# A helical minibinder against a Pseudomonas CobE domain

The target was a CobE/GbiG C-terminal domain-containing protein from Pseudomonas, with this sequence: MPLPIPSLLIAGIGCRRGCSAEHLRALLERTLGEHGRSLAELDALASIDGKRDEPGLRQLATLLERPVHFLAPAVLHDYEPRLLSPSAVALRETGCSSVAEAAALALAERLGGGRADLLGAKRSDDRASIALARLLTERELP

The starting design was a 63-residue minibinder: SERERRLRRRVADFGRNLRDNYKRILRVARRQDPSLSSPEGRAELRELFFEFVRNKLERLIRQ

The site combined the target's N-terminal loop, a polar stretch around D43, P67 and H69, and a surface formed by V75, Y79 and A106 through G113. Binder helix 1 ran from target P6 toward target R110 and V75, while helix 2 faced target D43, H69 and L111. All structures and all shifts in binding were computed, and none was checked by experiment.

Each mutant was built from, and compared with, the best design up to that point, called the working design. Mutations always refer to the binder.

## The target's R110 to G113 patch

The first mutant combined I25->A and N55->S, and predicted binding improved. In helix 1, I25 had rested against target L111, whereas alanine only grazed that patch, and binder V28 gained contact with target R110. Position 55, in helix 2, stayed marginal. Less bulk may have let helix 1 settle, though neither mutation was tried alone. This became the working design.

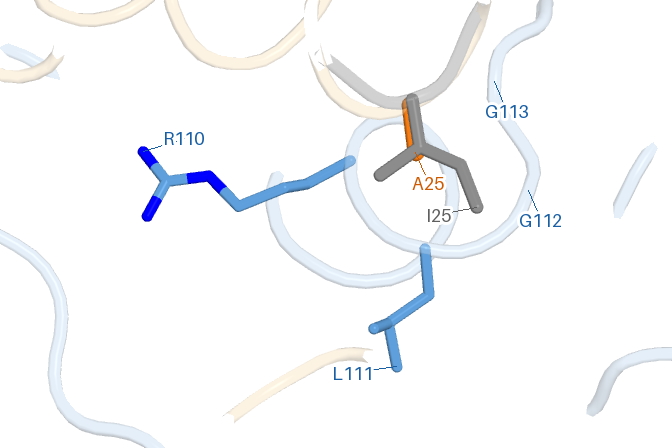
I25->A near target R110, L111 and G113, with the old side chain gray, the new one orange and target residues blue. Throughout, dashed lines are the polar contacts of just the one model drawn; a bond that most other predictions lack is treated as absent in the text.

With V28->A, E51->M and R59->Q, predicted binding fell sharply, and no reliable complex emerged. V28 had lain against target E109, R110 and G113, E51 against target P67, and R59 had formed a salt bridge with target D43. Lost packing and lost charge pairing were both plausible causes.

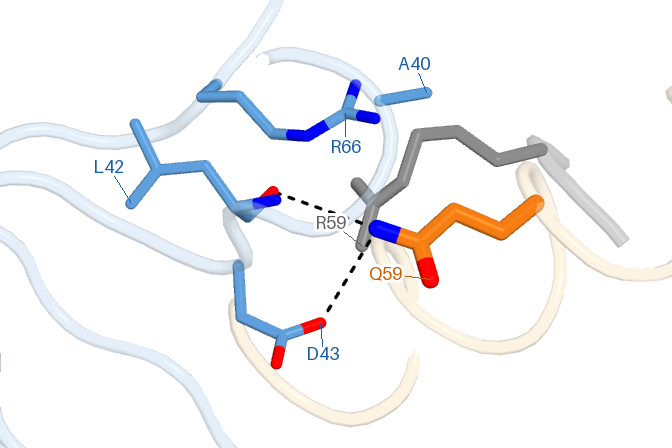
R59->Q beside target L42, D43 and R66.

A25->S, V28->Q and Q32->Y also greatly reduced predicted binding, leaving the binder's placement uncertain. Q32, late in helix 1, had hydrogen-bonded to target Y79, R110 and the A106 backbone. Tyrosine probably could not reproduce that amide geometry, while the other mutations made a small nonpolar surface polar.

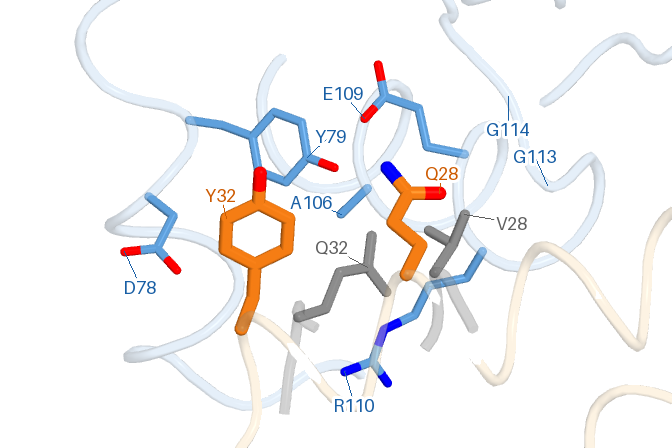
Q32->Y and V28->Q near target Y79, A106, E109 and R110.

## The rim and the middle of the interface

Predicted binding was essentially unchanged by N21->Q, L36->V and E44->R. Position 21 in helix 1 shifted from target P4 to I5. L36, in the connecting loop, and E44, in helix 2, lost faint contacts with target R110 and H69 respectively, which apparently had contributed little. The working design was kept.

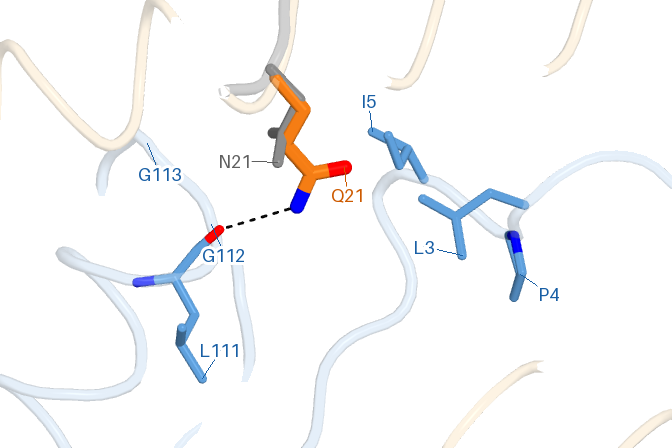
N21->Q beside target P4 and I5.

The mutant carrying V28->N, L45->W and F52->H showed a steep drop in predicted binding and had no dependable pose. F52, midway along helix 2, had nestled among target I5, L8, D43 and L111. Polar histidine likely suited this mostly hydrophobic pocket poorly, but valine 28 was lost too, and tryptophan added bulk where L45 had skimmed target R110.

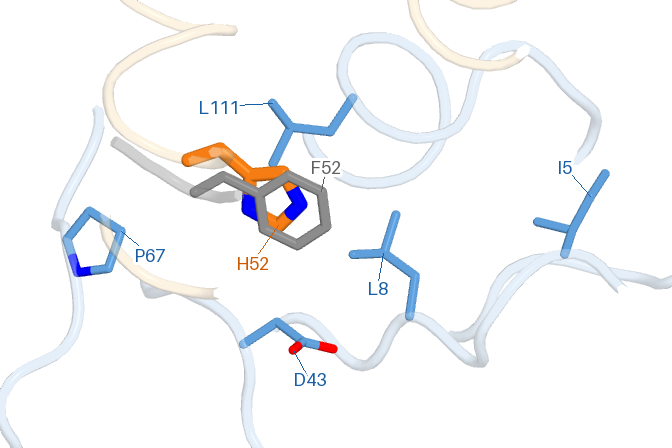
F52->H among target I5, L8, D43 and L111.

D13->I, N17->Y and K56->Q strongly reduced predicted binding, and the complex could not be modelled with confidence. Neither helix 1 position had touched the target consistently. K56 in helix 2, however, had paired with target D43 and hydrogen-bonded to the target S7 backbone, making its lost charge the likeliest cause.

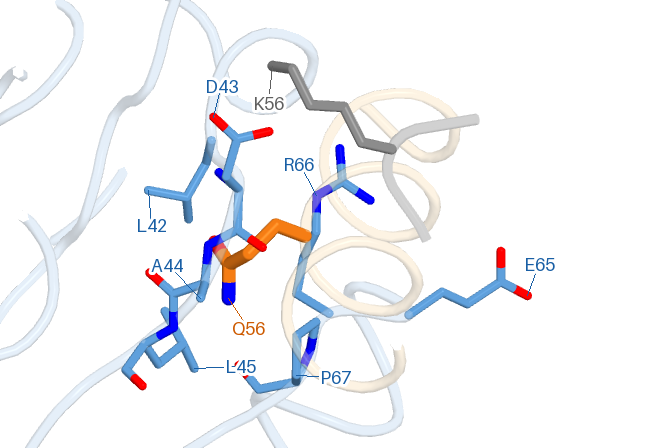
K56->Q, overlaid on the earlier design's pose, near target L42, D43 and E65.

After V28->H, A29->Q and R59->D, predicted binding was again far weaker, with no settled pose. Larger polar groups replaced compact side chains that had lain against target R110. Aspartate 59 also put a negative charge where arginine had paired with target D43, presumably turning attraction into repulsion.

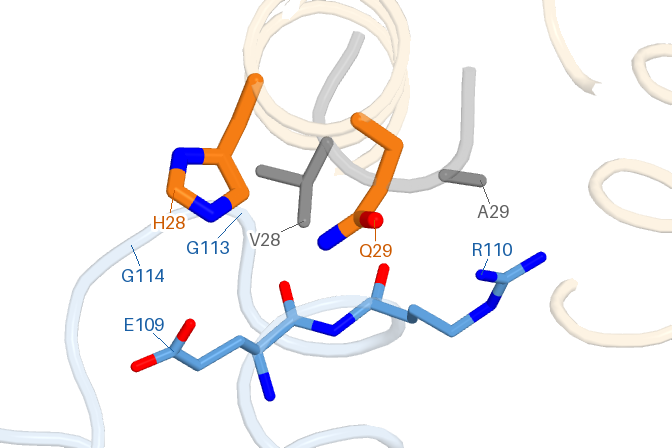
V28->H and A29->Q facing target E109, R110 and G113.

## Around target P67, H69 and R110

L36->F, L48->Q and E58->R together improved predicted binding. Phenylalanine lay against target R110, which leucine had only brushed, and a flat ring suits arginine's broad side chain. In helix 2, glutamine 48 kept leucine's contact with target H69 but traded target L111 for a hydrogen bond to R110. Position 58 stayed clear of the target, and binder Q32 lost its packing against R110. All three mutations were carried forward, their separate contributions unknown.

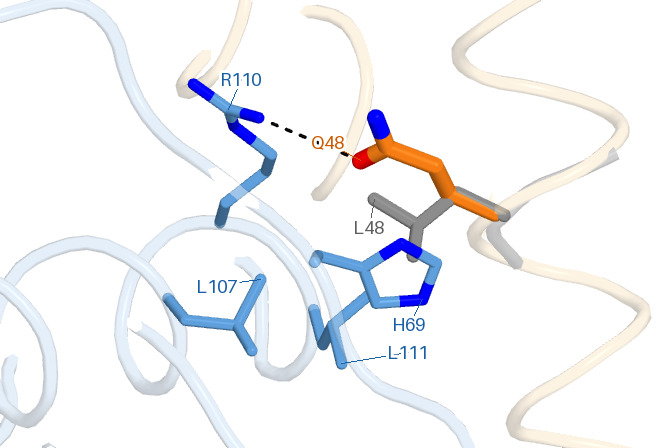
L48->Q among target H69, R110 and L111.

E51->S with K56->R left predicted binding about level. Serine gave up packing against target P67 and hydrogen-bonded to target H69. Arginine preserved lysine's links to target D43 and S7 and added a hydrogen bond to the P6 backbone. The extra bonds brought no net benefit, and the mutant was not adopted.

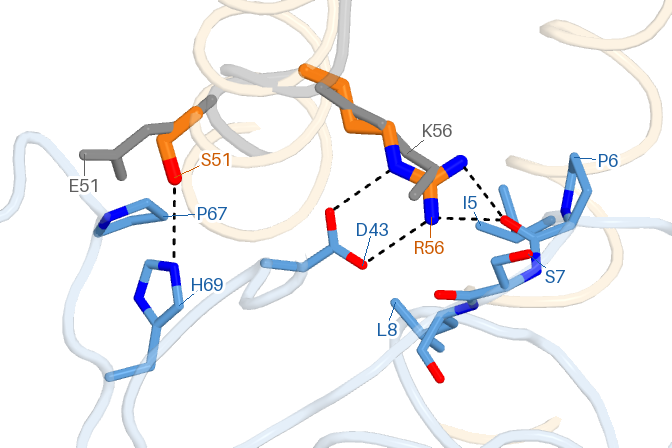
K56->R and E51->S near target P6, S7, D43, P67 and H69.

For E51->D with F52->H, predicted binding was much reduced and the binding mode unresolved. Aspartate shortened the side chain that had reached target P67, although serine had been tolerated there. Suspicion therefore fell more on histidine in the hydrophobic pocket.

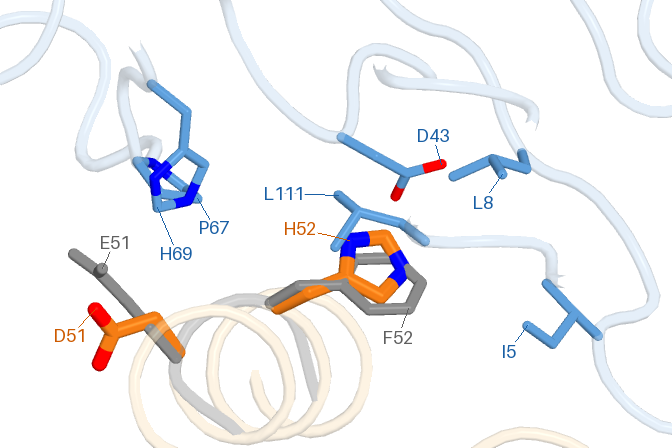
F52->H and E51->D, overlaid on the earlier design's pose, near target I5, L8, P67 and L111.

F14->Y, Q48->D and S55->A made no appreciable difference to predicted binding. Tyrosine in helix 1 reached target P6, where phenylalanine had lacked a steady partner, and position 55 remained peripheral. Aspartate 48 still touched target H69 but lost the hydrogen bond to R110, suggesting that this bond was dispensable or its loss offset. The working design stood.

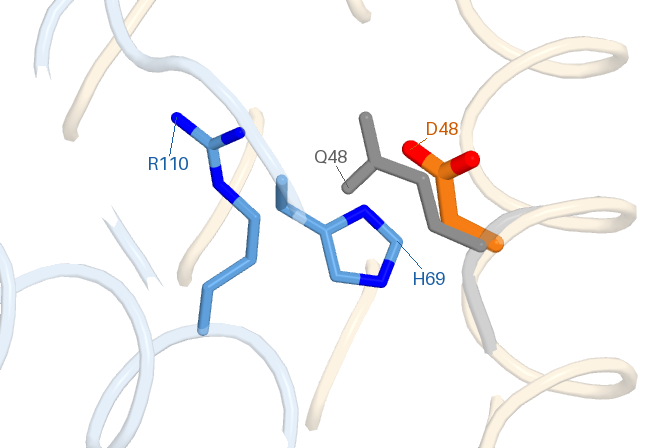
Q48->D beside target H69 and R110.

Combining Q32->L and R59->A reduced predicted binding severely, and no convincing pose remained. Leucine could not supply glutamine's hydrogen bonds to target Y79, A106 and R110, nor alanine the salt bridge to target D43. Polar anchors on both helices were thus removed at once.

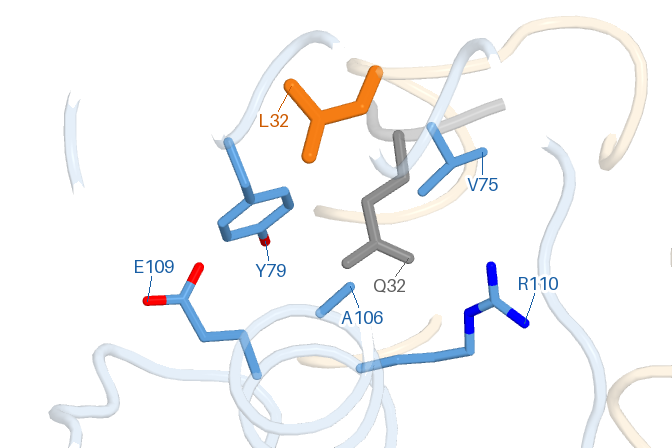
Q32->L, overlaid on the earlier design's pose, near target V75, Y79, A106 and R110.

A large reduction in predicted binding followed N17->I, A29->G and E51->H, with the binder's position left in doubt. N17 had skirted target L3 and P4, A29 had met target R110, and E51 target P67. Glycine removed a packing methyl and may have loosened helix 1, but the contacts did not single out a cause.

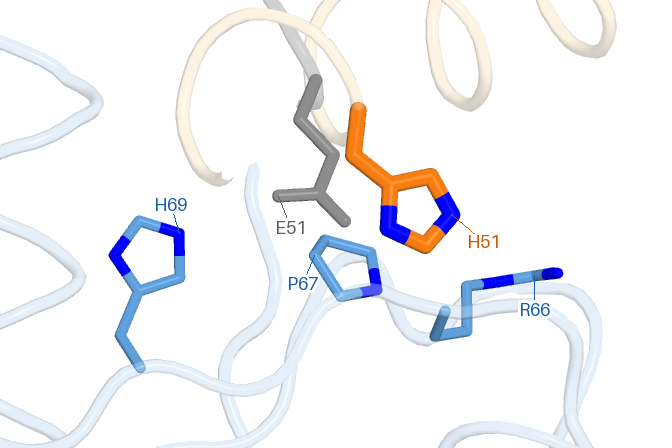
E51->H near target R66, P67 and H69.

## The target's N-terminal loop

Predicted binding improved with N17->A, F52->M and K56->R. Alanine 17 now sat against target P4, as did binder L18, and binder A25 met target L111. Flexible, nonpolar methionine retained phenylalanine's contacts with target I5, D43 and L111 but not L8. Arginine kept the D43 salt bridge, packed against target I5 and P6, and bonded to the P6 backbone instead of S7. Since K56->R had appeared earlier without a net gain, the benefit may have involved the other mutations. This became the working design.

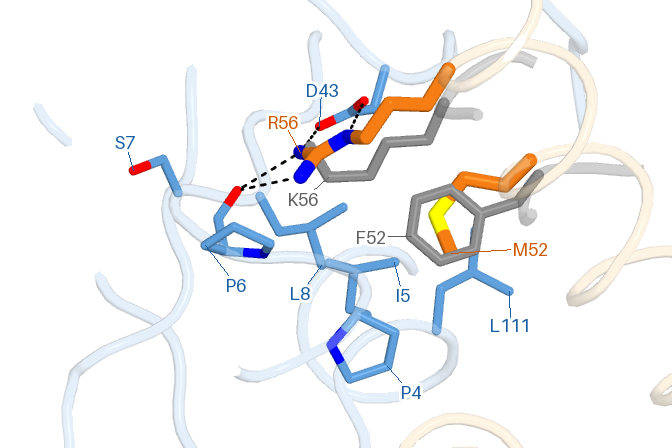
F52->M and K56->R among target I5, P6, D43 and L111.

A17->G and M52->Y sharply reduced predicted binding and yielded no trustworthy complex. Glycine removed the methyl that had touched target P4. Tyrosine brought a hydroxyl toward target I5 and L111, and because phenylalanine had fitted, that group was a likelier problem than the ring.

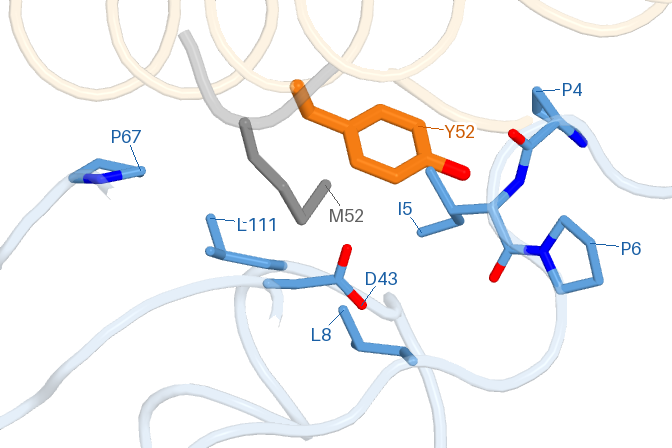
M52->Y, overlaid on the earlier design's pose, near target I5, L8, D43 and L111.

With F49->I, M52->W and R62->Q, all in helix 2, predicted binding was far lower and the pose indeterminate. F49 had leaned on target I5, and R62 had formed a salt bridge with target E65, which glutamine could not maintain. Tryptophan may also have overfilled the pocket that methionine had occupied.

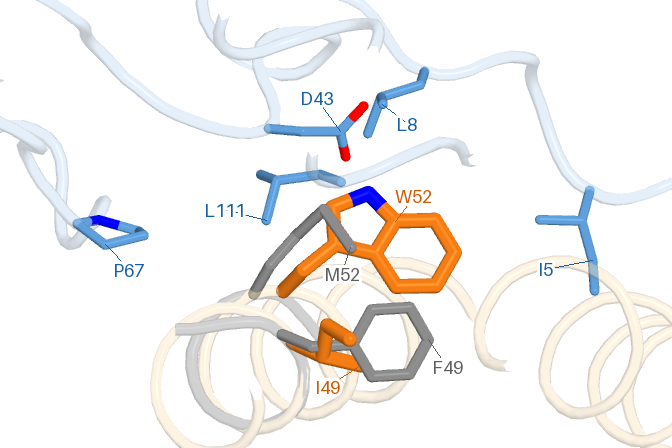
M52->W and F49->I near target I5, L8 and L111.

## Helix 1 against target E109 and G113

R24->Q, V28->A and D33->P reduced predicted binding substantially. Glutamine stayed against target G113 and added a hydrogen bond to its backbone, but alanine 28 lost target E109 and R110, and proline in the loop lost target V75. Binder L18, A25 and A29 also lost their packing, suggesting that helix 1 had shifted. New contacts from binder F36 to target V75 and binder E44 to target R110 did not compensate.

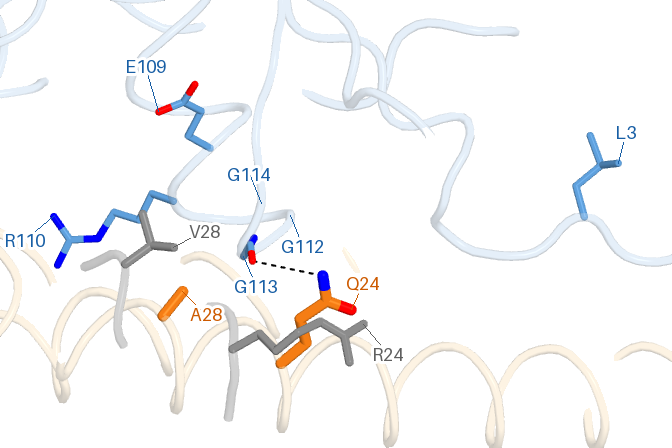
V28->A and R24->Q beside target E109, R110 and G113.

V28->T paired with R59->L caused a large fall in predicted binding. Threonine, shaped like valine but polar, retained target E109 while losing R110 and G113. Leucine had no stable target contact, forfeiting arginine's salt bridge to D43 and hydrogen bond to the L42 backbone. Either loss could have outweighed the packing gained by binder Q32 and M52.

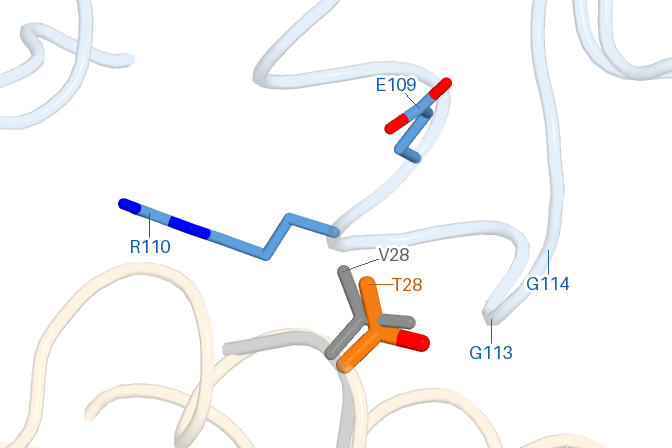
V28->T beside target E109, R110 and G113.

## What the target wants from a binder

The best design carried N17->A, I25->A, L36->F, L48->Q, F52->M, N55->S, K56->R and E58->R. Its interface was modelled confidently, and its predicted binding was much improved over the start. Its sequence was: SERERRLRRRVADFGRALRDNYKRALRVARRQDPSFSSPEGRAELREQFFEMVRSRLRRLIRQ

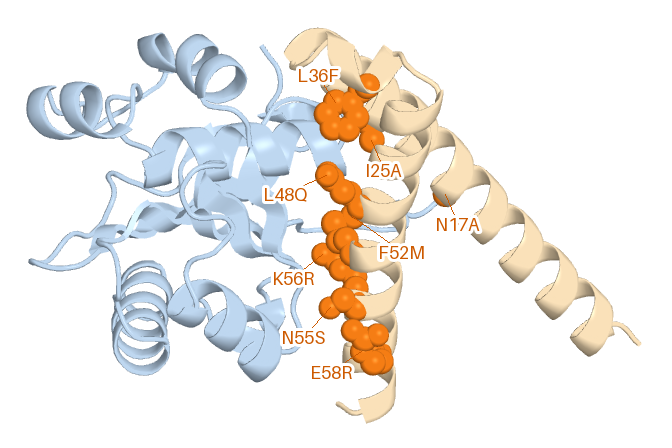
The whole final complex, with the target pale blue, the binder pale orange and side chains that differ from the start as orange spheres.

Because mutations came in groups, each preference is an inference. On binder helix 1, the predictions favored compact nonpolar side chains: alanine at 17 against target P4, and alanine at 25 and 29 with valine at 28 against the target's E109 to G113 patch. They also favored glutamine at 32 for hydrogen bonds to target Y79, A106 and R110, with phenylalanine 36 and glutamine 48 as further partners for R110.

On helix 2, they favored methionine or phenylalanine at 52 between target I5 and L111, lysine or arginine at 56, and arginine at 59, these last two pairing with target D43. Binder positions 14, 21, 44 and 55 appeared more forgiving.

The predictions argued against replacing V28, Q32 or R59, removing the charge at 56, placing histidine, tyrosine or tryptophan at 52, and introducing glycine at 17 or 29. Every mutant with one of those changes had greatly reduced predicted binding.